Side-chain swaps in a minibinder against biotin carboxyl carrier protein

A tryptophan in a loop is the most distinctive residue of this site on bacterial biotin carboxyl carrier protein. The starting design, a 91-residue minibinder, met it with strand, helix and loop residues.

Target sequence: MSDEIDFDEILGKYHSDPYEYVDIFASHTGKVRFLVEEGSSIEAVSGEWKHIPGTALFEITRERNPKKVTALTNGVVSSLCSEHEGCFVEAGEKLMTIRHPLKKKEIIESILKEVLFIFHAPERAKYFFSLDVQSRIEKKSAREVSIKPGDEIIIMSLMKRDTPVYYSGEKGVIHSVYFTPGVSVDQGAPLIGVCPADKLPLIKKIITRVKADWDKKE

Starting binder: DEEEYEITVDPERDEDGDQLLVITVEDDEFRMSIAFSEGDSPRERAYIYTLLRAMMRGRGLRRRIRRLLRRIARRYPRFRRAIRRARRRLR

Predicted starting complex, target first:
């Protein structure tokens, strides 16, 4: 009878642990020098133009060329891989974890990704809406644009070649857009979140619940 | 009604190292982003203008976005030509 998602269970998780744990990795091989310690308060990049750099986290040096890595999120350093201090690390090595307190909108976004149909990027590429979908977005909002299986919804731009991408999910409206046209995304990254039209009231209900619950805690 | 929309500009670089400026408009329920690039093709520009118009529809953001574009042109001279084109599309 009911295929309802248990919103009380989902919301309970965010009430009990209102944090996101963000791992920070080495972007390339190099010798690491930490600039923070466990328990350090971390401030994200800020300013109207994102021009005030965040807290300096570590320096990684390759071939006498030091690179200072600064925070993109705010929170507290919850763990630090201190064994890497003064050591060479490979690209992709985990260096620390930042515990980030979630804001209301981040909770909403996280829940929506659990309940919407997420259409993922098939390749690392740049993505654009198809001309038809783009035109309909211009005349309406994305949430008024209905799509169905087989529709050409997106153009994948890879190595200067454009390839159509056909929608494979259930019929619905484009509720959320996760990509920025012209910005490369990784393979498997979310592109859009789709909601069947008859479930839009349910989505609005959960957003309202989160807003009500989270506003009281401020 | 425009009171709760937050508008941000994020400078980024693409995989080729070219400068990008990502403009995001958002509130609790809405988020839309566009990217200006130094080397946007005519096709890419057409998509950006369509999204820019969609971003503003029903949100009263026309003047805020036009002002922001002017300020971007001052801060990032490399984008001045692209910004002038975008501003003409918003008249």
């Amino acid at each position: 009878m009911s295929d309802e998602i248990d919103f009380d269970e989902i919301l309970g998780k965010y009430h009990s642990d209102p944090y996101e744990y963000v791992d920070i990795f080495a972007s390339h091989t190099g010798k690491v020098r930490f600039l923070v310690e466990e328990g350090s308060s971390i401030e994200a990049v800020s300013g109207e133009w994102k021009h005030i750099p965040g807290t300096a986290l570590f320096e990684i040096t390759r071939e006498r060329n030091p690179k200072k890595v600064t925070a993109l999120t705010n929170g507290v350093v919850s763990s630090l891989c201190s064994e890497h201090e003064g050591c060479f690390v490979e690209a992709g090595e985990k260096l620390m974890t930042i515990r980030h307190p979630l804001k209301k909108k981040e909770i909403i976004e996280s829940i929506l990704k659990e309940v919407l149909f997420i259409f993922h990027a098939p390749e690392r590429a740049k993505y654009f809406f198809s001309l038809d979908v783009q035109s309909r977005i211009e005349k309406k909002s994305a949430r008024e644009v209905s799509i169905k299986p087989g529709d050409e919804i997106i153009i994948m731009s890879l190595m200067k070649r454009d390839t159509p991408v056909y929608y494979s999910g259930e019929k619905g409206v484009i509720h959320s857009v996760y990509f920025t046209p012209g910005v490369s995304v990784d393979q498997g990254a979310p592109l859009i979140g789709v909601c069947p039209a008859d479930k839009l009231p349910l989505i609005k209900k959960i957003i309202t619940r989160v807003k009500a619950d989270w506003d009281k805690k401020e | 009604d425009e009171e709760e929309y937050e508008i941000t500009v994020d400078p980024e670089r693409d995989e080729d190292g070219d400068q990008l400026l990502v403009i995001t408009v958002e509130d609790d329920e809405f988020r839309m982003s566009i990217a200006f690039s130094e080397g946007d093709s005519p096709r890419e520009r057409a998509y950006i203008y369509t999204l820019l118009r969609a971003m503003m529809r029903g949100r009263g953001l026309r003047r805020r976005i036009r002002r922001l574009l002017r300020r971007i042109a001052r801060r990032y001279p490399r984008f001045r030509r692209a910004i002038r084109r975008a501003r003409r599309r918003l008249r």

All structures, and every verdict on binding, were computed rather than measured. Every swap was made in the binder, on the current lead, and was carried forward only where stated.

1. Introducing Glu29Asp + Glu44Gln into the starting design improved predicted binding, giving a new lead. The shorter loop residue Asp29 kept the backbone hydrogen bond to target Arg143 and the salt bridge to Lys211, and added packing against Ile207. In helix 1, Gln44 only grazed target Phe128, where glutamate had packed. Neither swap was tested alone.

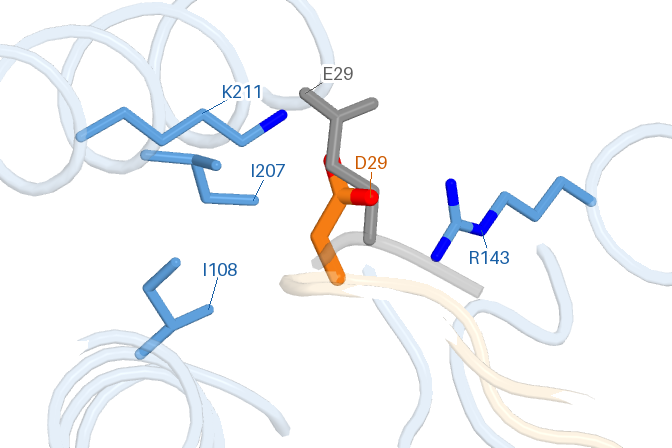
Glu29Asp beside target Arg143, Ile207 and Lys211, with the old side chain gray, the new one orange and target residues blue. Each close-up shows one of several predicted models, with close polar atoms joined by dashes; a bond that most other predictions lack is treated as absent in the text.

2. In the Val9Tyr + Leu51Tyr design, predicted recognition of the target was poorer than in the current lead. The tyrosines kept their predecessors' partners, target Trp49 and Pro181 respectively, but the binder shifted and lost salt bridges to target Lys50 and Lys105. One or both rings may have been too bulky.

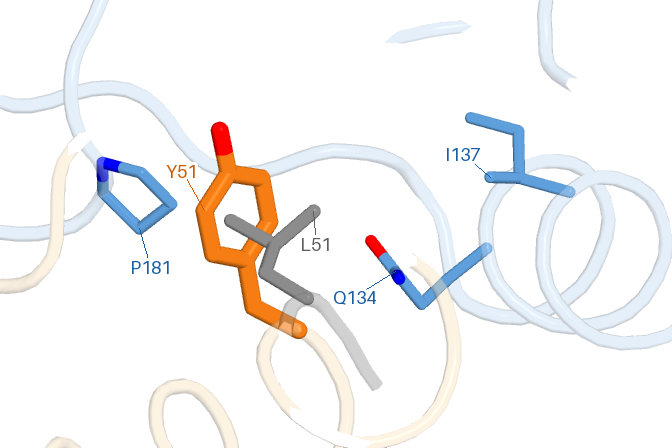
Leu51Tyr with target Gln134, Ile137 and Pro181.

3. Relative to the current lead, Arg43Val made a far poorer predicted binder. From helix 1, arginine had lain against target Phe128 and paired with Asp162, whereas valine held no lasting contact. A short, neutral side chain presumably could neither reach the ring nor complement the acid.

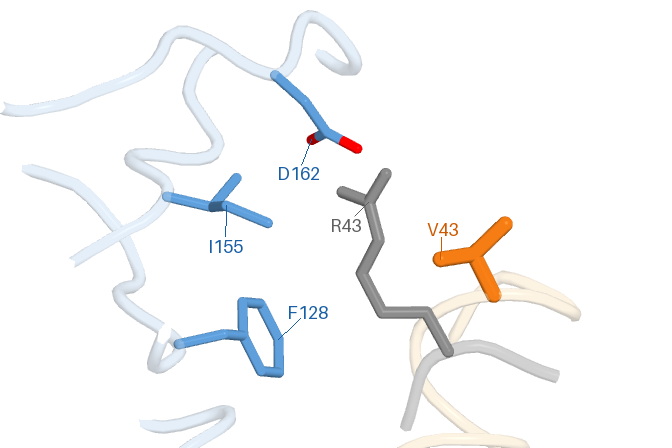
Arg43Val with target Phe128, Ile155 and Asp162.

4. Glu12Tyr appeared inconsequential for predicted binding. This strand 1 glutamate had no stable partner, and tyrosine added packing against target Val183. The new nonpolar contact brought no net benefit.

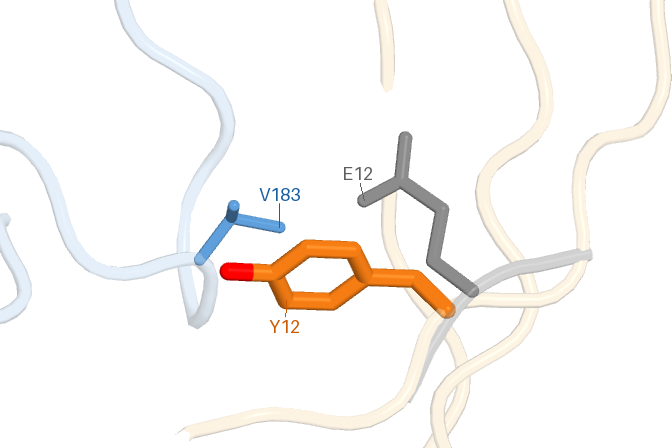
Glu12Tyr beside target Val183.

5. The Arg75Gln design was predicted to perform worse than the current lead. In helix 2, arginine's packing against target Trp49 gave way to a hydrogen bond with Glu48, and the binder moved. Arginine's long, cationic side chain probably suited the indole better than a shorter amide did.

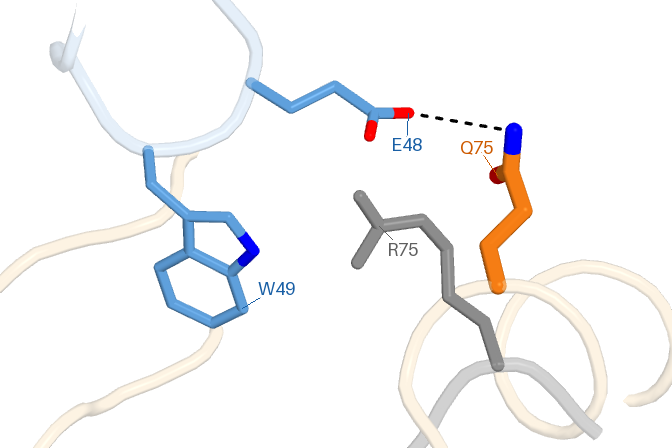
Arg75Gln with target Glu48 and Trp49.

6. Under Asp28Tyr + Arg53Tyr, the modelled interface became weaker. Loop residue Asp28 had paired with target Lys104 and rested against Lys211; tyrosine merely brushed Ile207. In helix 1, Tyr53 offered nothing in place of arginine's salt bridge to target Glu138. The binder shifted, and either lost charge pair could have contributed.

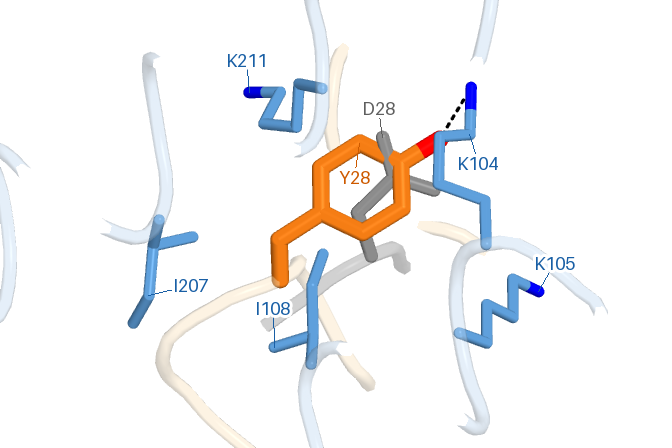
Asp28Tyr with target Lys104, Ile207 and Lys211.

7. When Thr50Met was introduced into the current lead, predicted binding weakened. This helix 1 threonine had hydrogen-bonded to target Gln134 and fitted against Gln134, Ile137 and Glu138. Methionine kept only the Gln134 packing, suggesting that a long side chain sat poorly against this target helix.

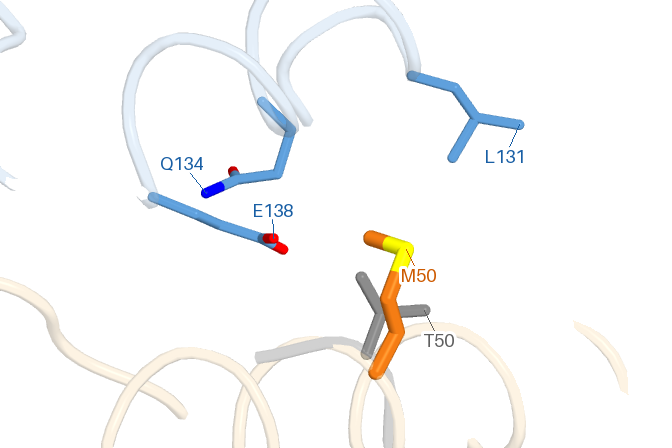
Thr50Met with target Leu131, Gln134 and Glu138, the old binder laid onto the new pose.

8. In the Ile34Tyr design, computed recognition fell below that of the current lead. Both residues only skimmed target Thr180 from strand 3, so local contacts did not explain the result. Losses elsewhere included binder Glu15's salt bridge to target Arg124.

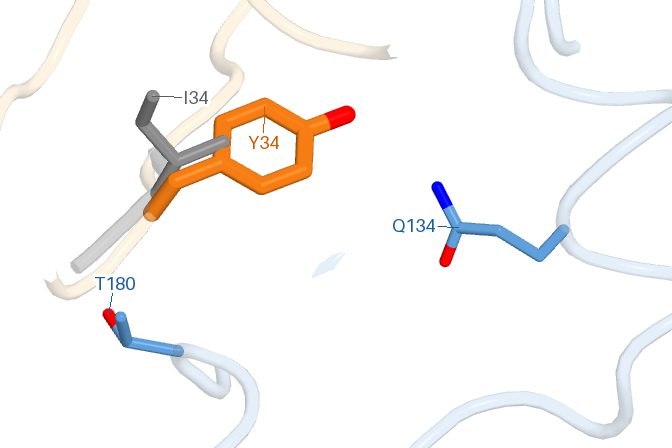
Ile34Tyr with target Gln134 and Thr180.

9. Tyr47Lys gave a binder predicted to be equivalent to the current lead. The helix 1 tyrosine had contacted target Phe128, Phe129, Gln134 and Pro181, with a hydrogen bond to the Phe129 backbone. Lysine retained Phe128 and paired with target Asp162 as the binder repositioned, perhaps offsetting the lost packing.

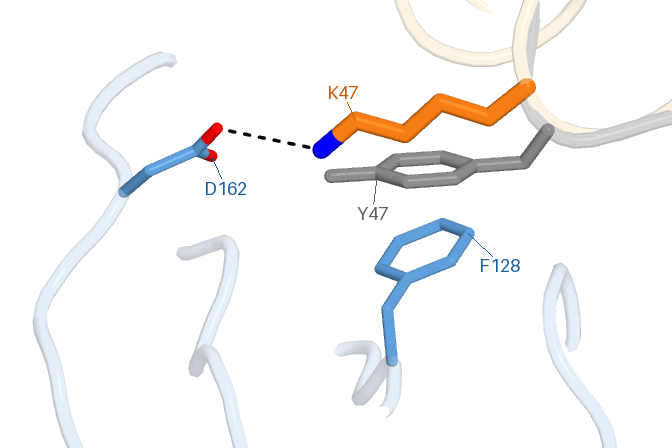
Tyr47Lys with target Phe128 and Asp162, the old binder laid onto the new pose.

10. Asp10Arg + Pro11Leu appeared to matter little for predicted binding. In strand 1, Asp10 had formed a salt bridge with target Lys50, and Pro11 had lightly touched Trp49. Neither replacement engaged the target consistently, so that salt bridge seemed dispensable.

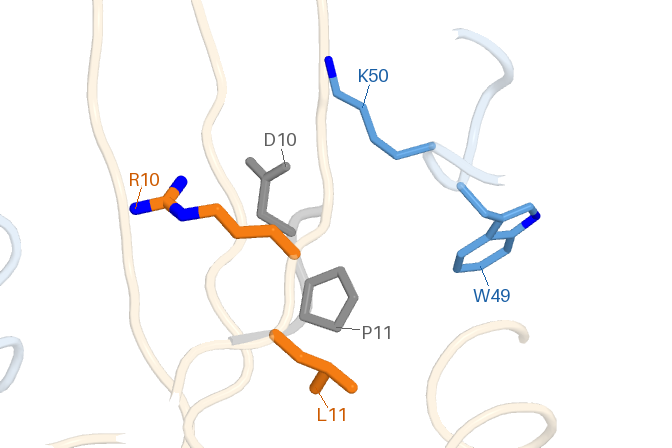
Asp10Arg + Pro11Leu with target Trp49 and Lys50.

11. The Glu6Gln + Leu20Phe design was predicted to perform far worse than the current lead. Neutral Gln6 gave up the salt bridge to target Lys105, while Phe20 in strand 2 pressed against target Val183, which leucine had scarcely reached. Lost charge or added bulk could have been responsible; this design did not separate them.

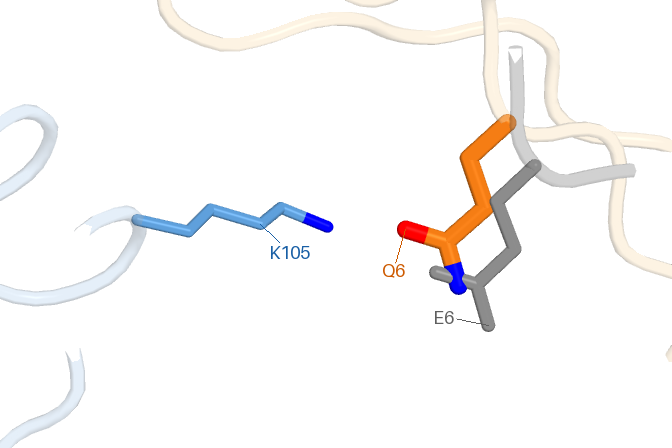
Glu6Gln beside target Lys105.

12. Under Thr50Ser, the modelled interface became stronger, and this design became the current lead. Serine kept the hydrogen bond to target Gln134 and added one to Glu138, while giving up packing against Ile137 and Glu138. Removing the methyl group may have let the hydroxyl settle between these polar side chains.

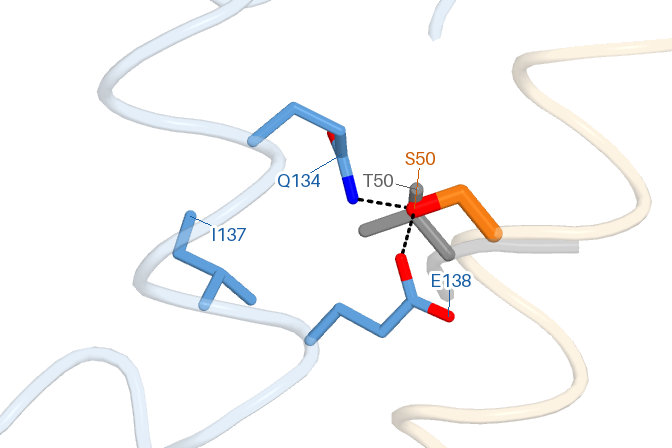
Thr50Ser with target Gln134, Ile137 and Glu138.

13. Introducing Glu6Tyr left predicted binding essentially unchanged. The strand 1 salt bridge to target Lys105 disappeared, and tyrosine found no steady partner. That tolerance pointed to Phe20 as the likelier problem in design 11, although it was never tested alone.

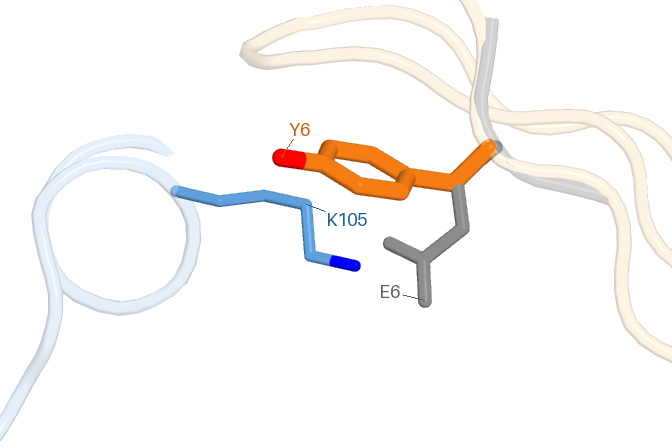
Glu6Tyr beside target Lys105.

14. In the Glu12Leu + Ala35Val design, predicted recognition was poorer than in the current lead. Binder position 12 remained at the fringe of target Val183. In strand 3, valine packed against target Thr180, Gly182 and Val183, a loop that alanine had only grazed. The branched side chain may have crowded that loop, though Leu12 could also have contributed.

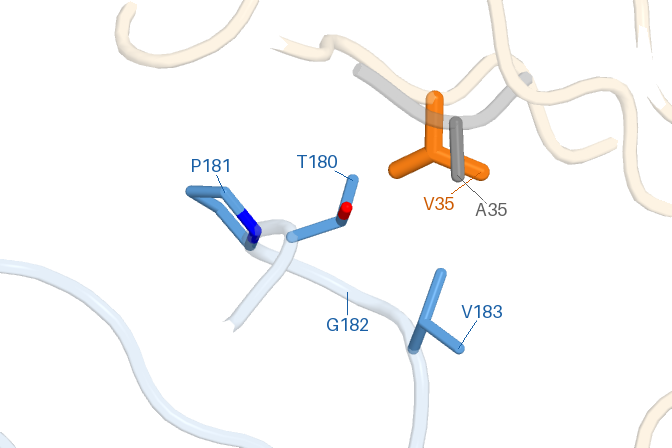
Ala35Val with target Thr180, Pro181, Gly182 and Val183.

15. Relative to the current lead, Ser50Gly + Leu51Ser made a far better predicted binder, and both swaps were kept. Gly50 gave up serine's hydrogen bonds, while Ser51 exchanged leucine's packing against target Pro181 for a hydrogen bond to Gln134. The binder shifted, and its Pro11 gained packing against target Glu48 and Trp49, plus a backbone hydrogen bond with Trp49. Together, the smaller residues may have let the binder seat more favorably.

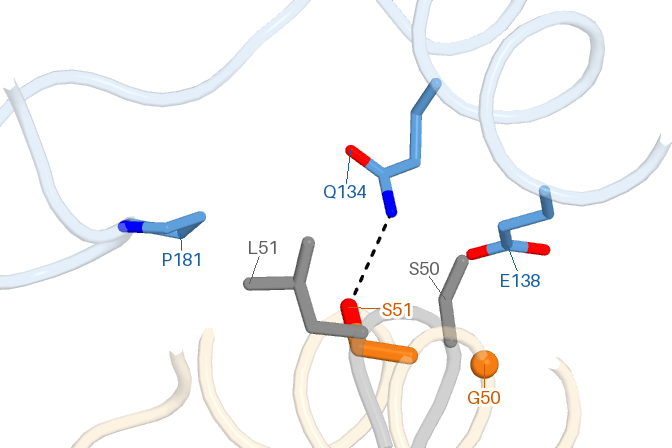
Ser50Gly + Leu51Ser with target Gln134, Glu138 and Pro181.

16. Asp18Glu + Ser51Tyr appeared detrimental to predicted binding. In strand 2, Glu18 lost aspartate's faint contact with target Lys126. Tyr51 replaced the hydrogen bond to target Gln134 with packing against Phe129 and Pro181, and the binder moved, losing backbone hydrogen bonds to Trp49. As in design 2, bulk at position 51 was a plausible but unisolated cause.

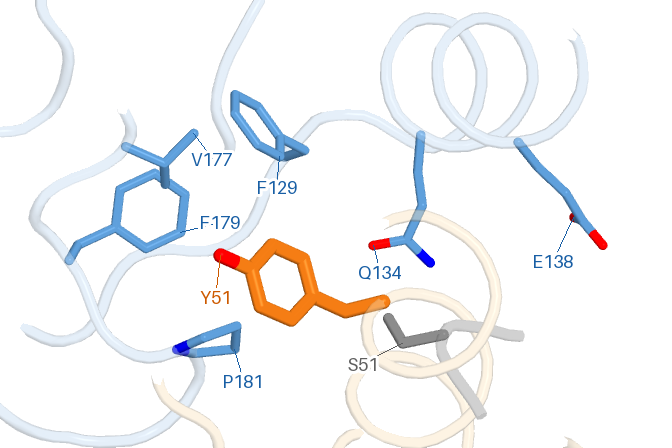
Ser51Tyr with target Phe129, Gln134 and Pro181.

17. The Asp14Thr design was predicted to perform worse than the current lead. From strand 1, aspartate had hydrogen-bonded to the backbone of target Ser184; threonine only brushed Val183. Neighboring binder Glu15 also lost its backbone bond to Ser184, despite gaining a salt bridge with Arg124. The aspartate probably held this segment against the target loop.

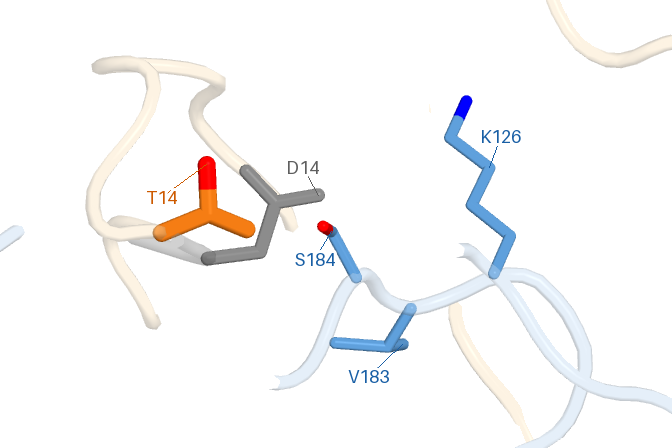
Asp14Thr with target Lys126, Val183 and Ser184.

The best overall was design 15, carrying Glu29Asp + Glu44Gln + Thr50Gly + Leu51Ser. It was predicted to bind far better than the start, with a confidently modelled interface.

Final binder: DEEEYEITVDPERDEDGDQLLVITVEDDDFRMSIAFSEGDSPRQRAYIYGSLRAMMRGRGLRRRIRRLLRRIARRYPRFRRAIRRARRRLR

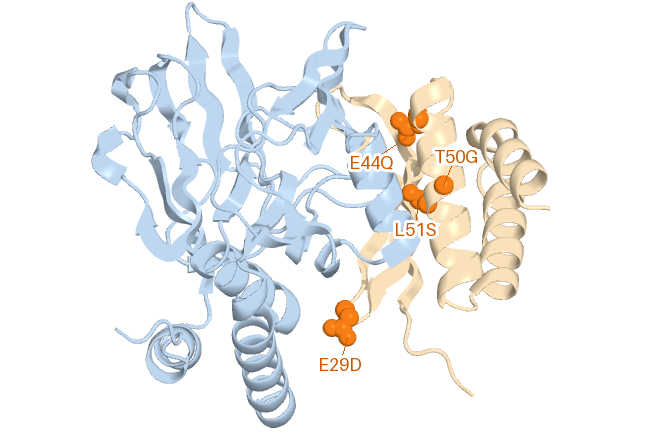
The final complex, with the target pale blue, the binder pale orange and side chains that differ from the start as orange spheres.

The predictions favored small residues at binder positions 50 and 51, facing target Gln134 and Glu138, with glycine and serine the best pair tried. They also favored arginine at 43 for target Phe128 and Asp162, arginine at 75 beside target Glu48 and Trp49, and aspartate at 14 for the target's Ser184 backbone. In the final model, binder Pro11, Gln19, Leu21, Tyr76 and Phe79 surrounded target Trp49, while binder Asp28 and Asp29 complemented target Arg143, Lys204 and Lys211.

Binder position 47 accepted tyrosine or lysine, and positions 6 and 10 to 12 tolerated some swaps, though these were tested before strand 1 shifted against Trp49. The predictions argued against methionine at 50 and tyrosine at 34 and, on the evidence of paired swaps only, against added bulk at 20, 35 and 51 or tyrosines replacing the charges at 28 and 53. Extra packing on the target loop from Thr180 to Val183 was not enough to improve predicted binding.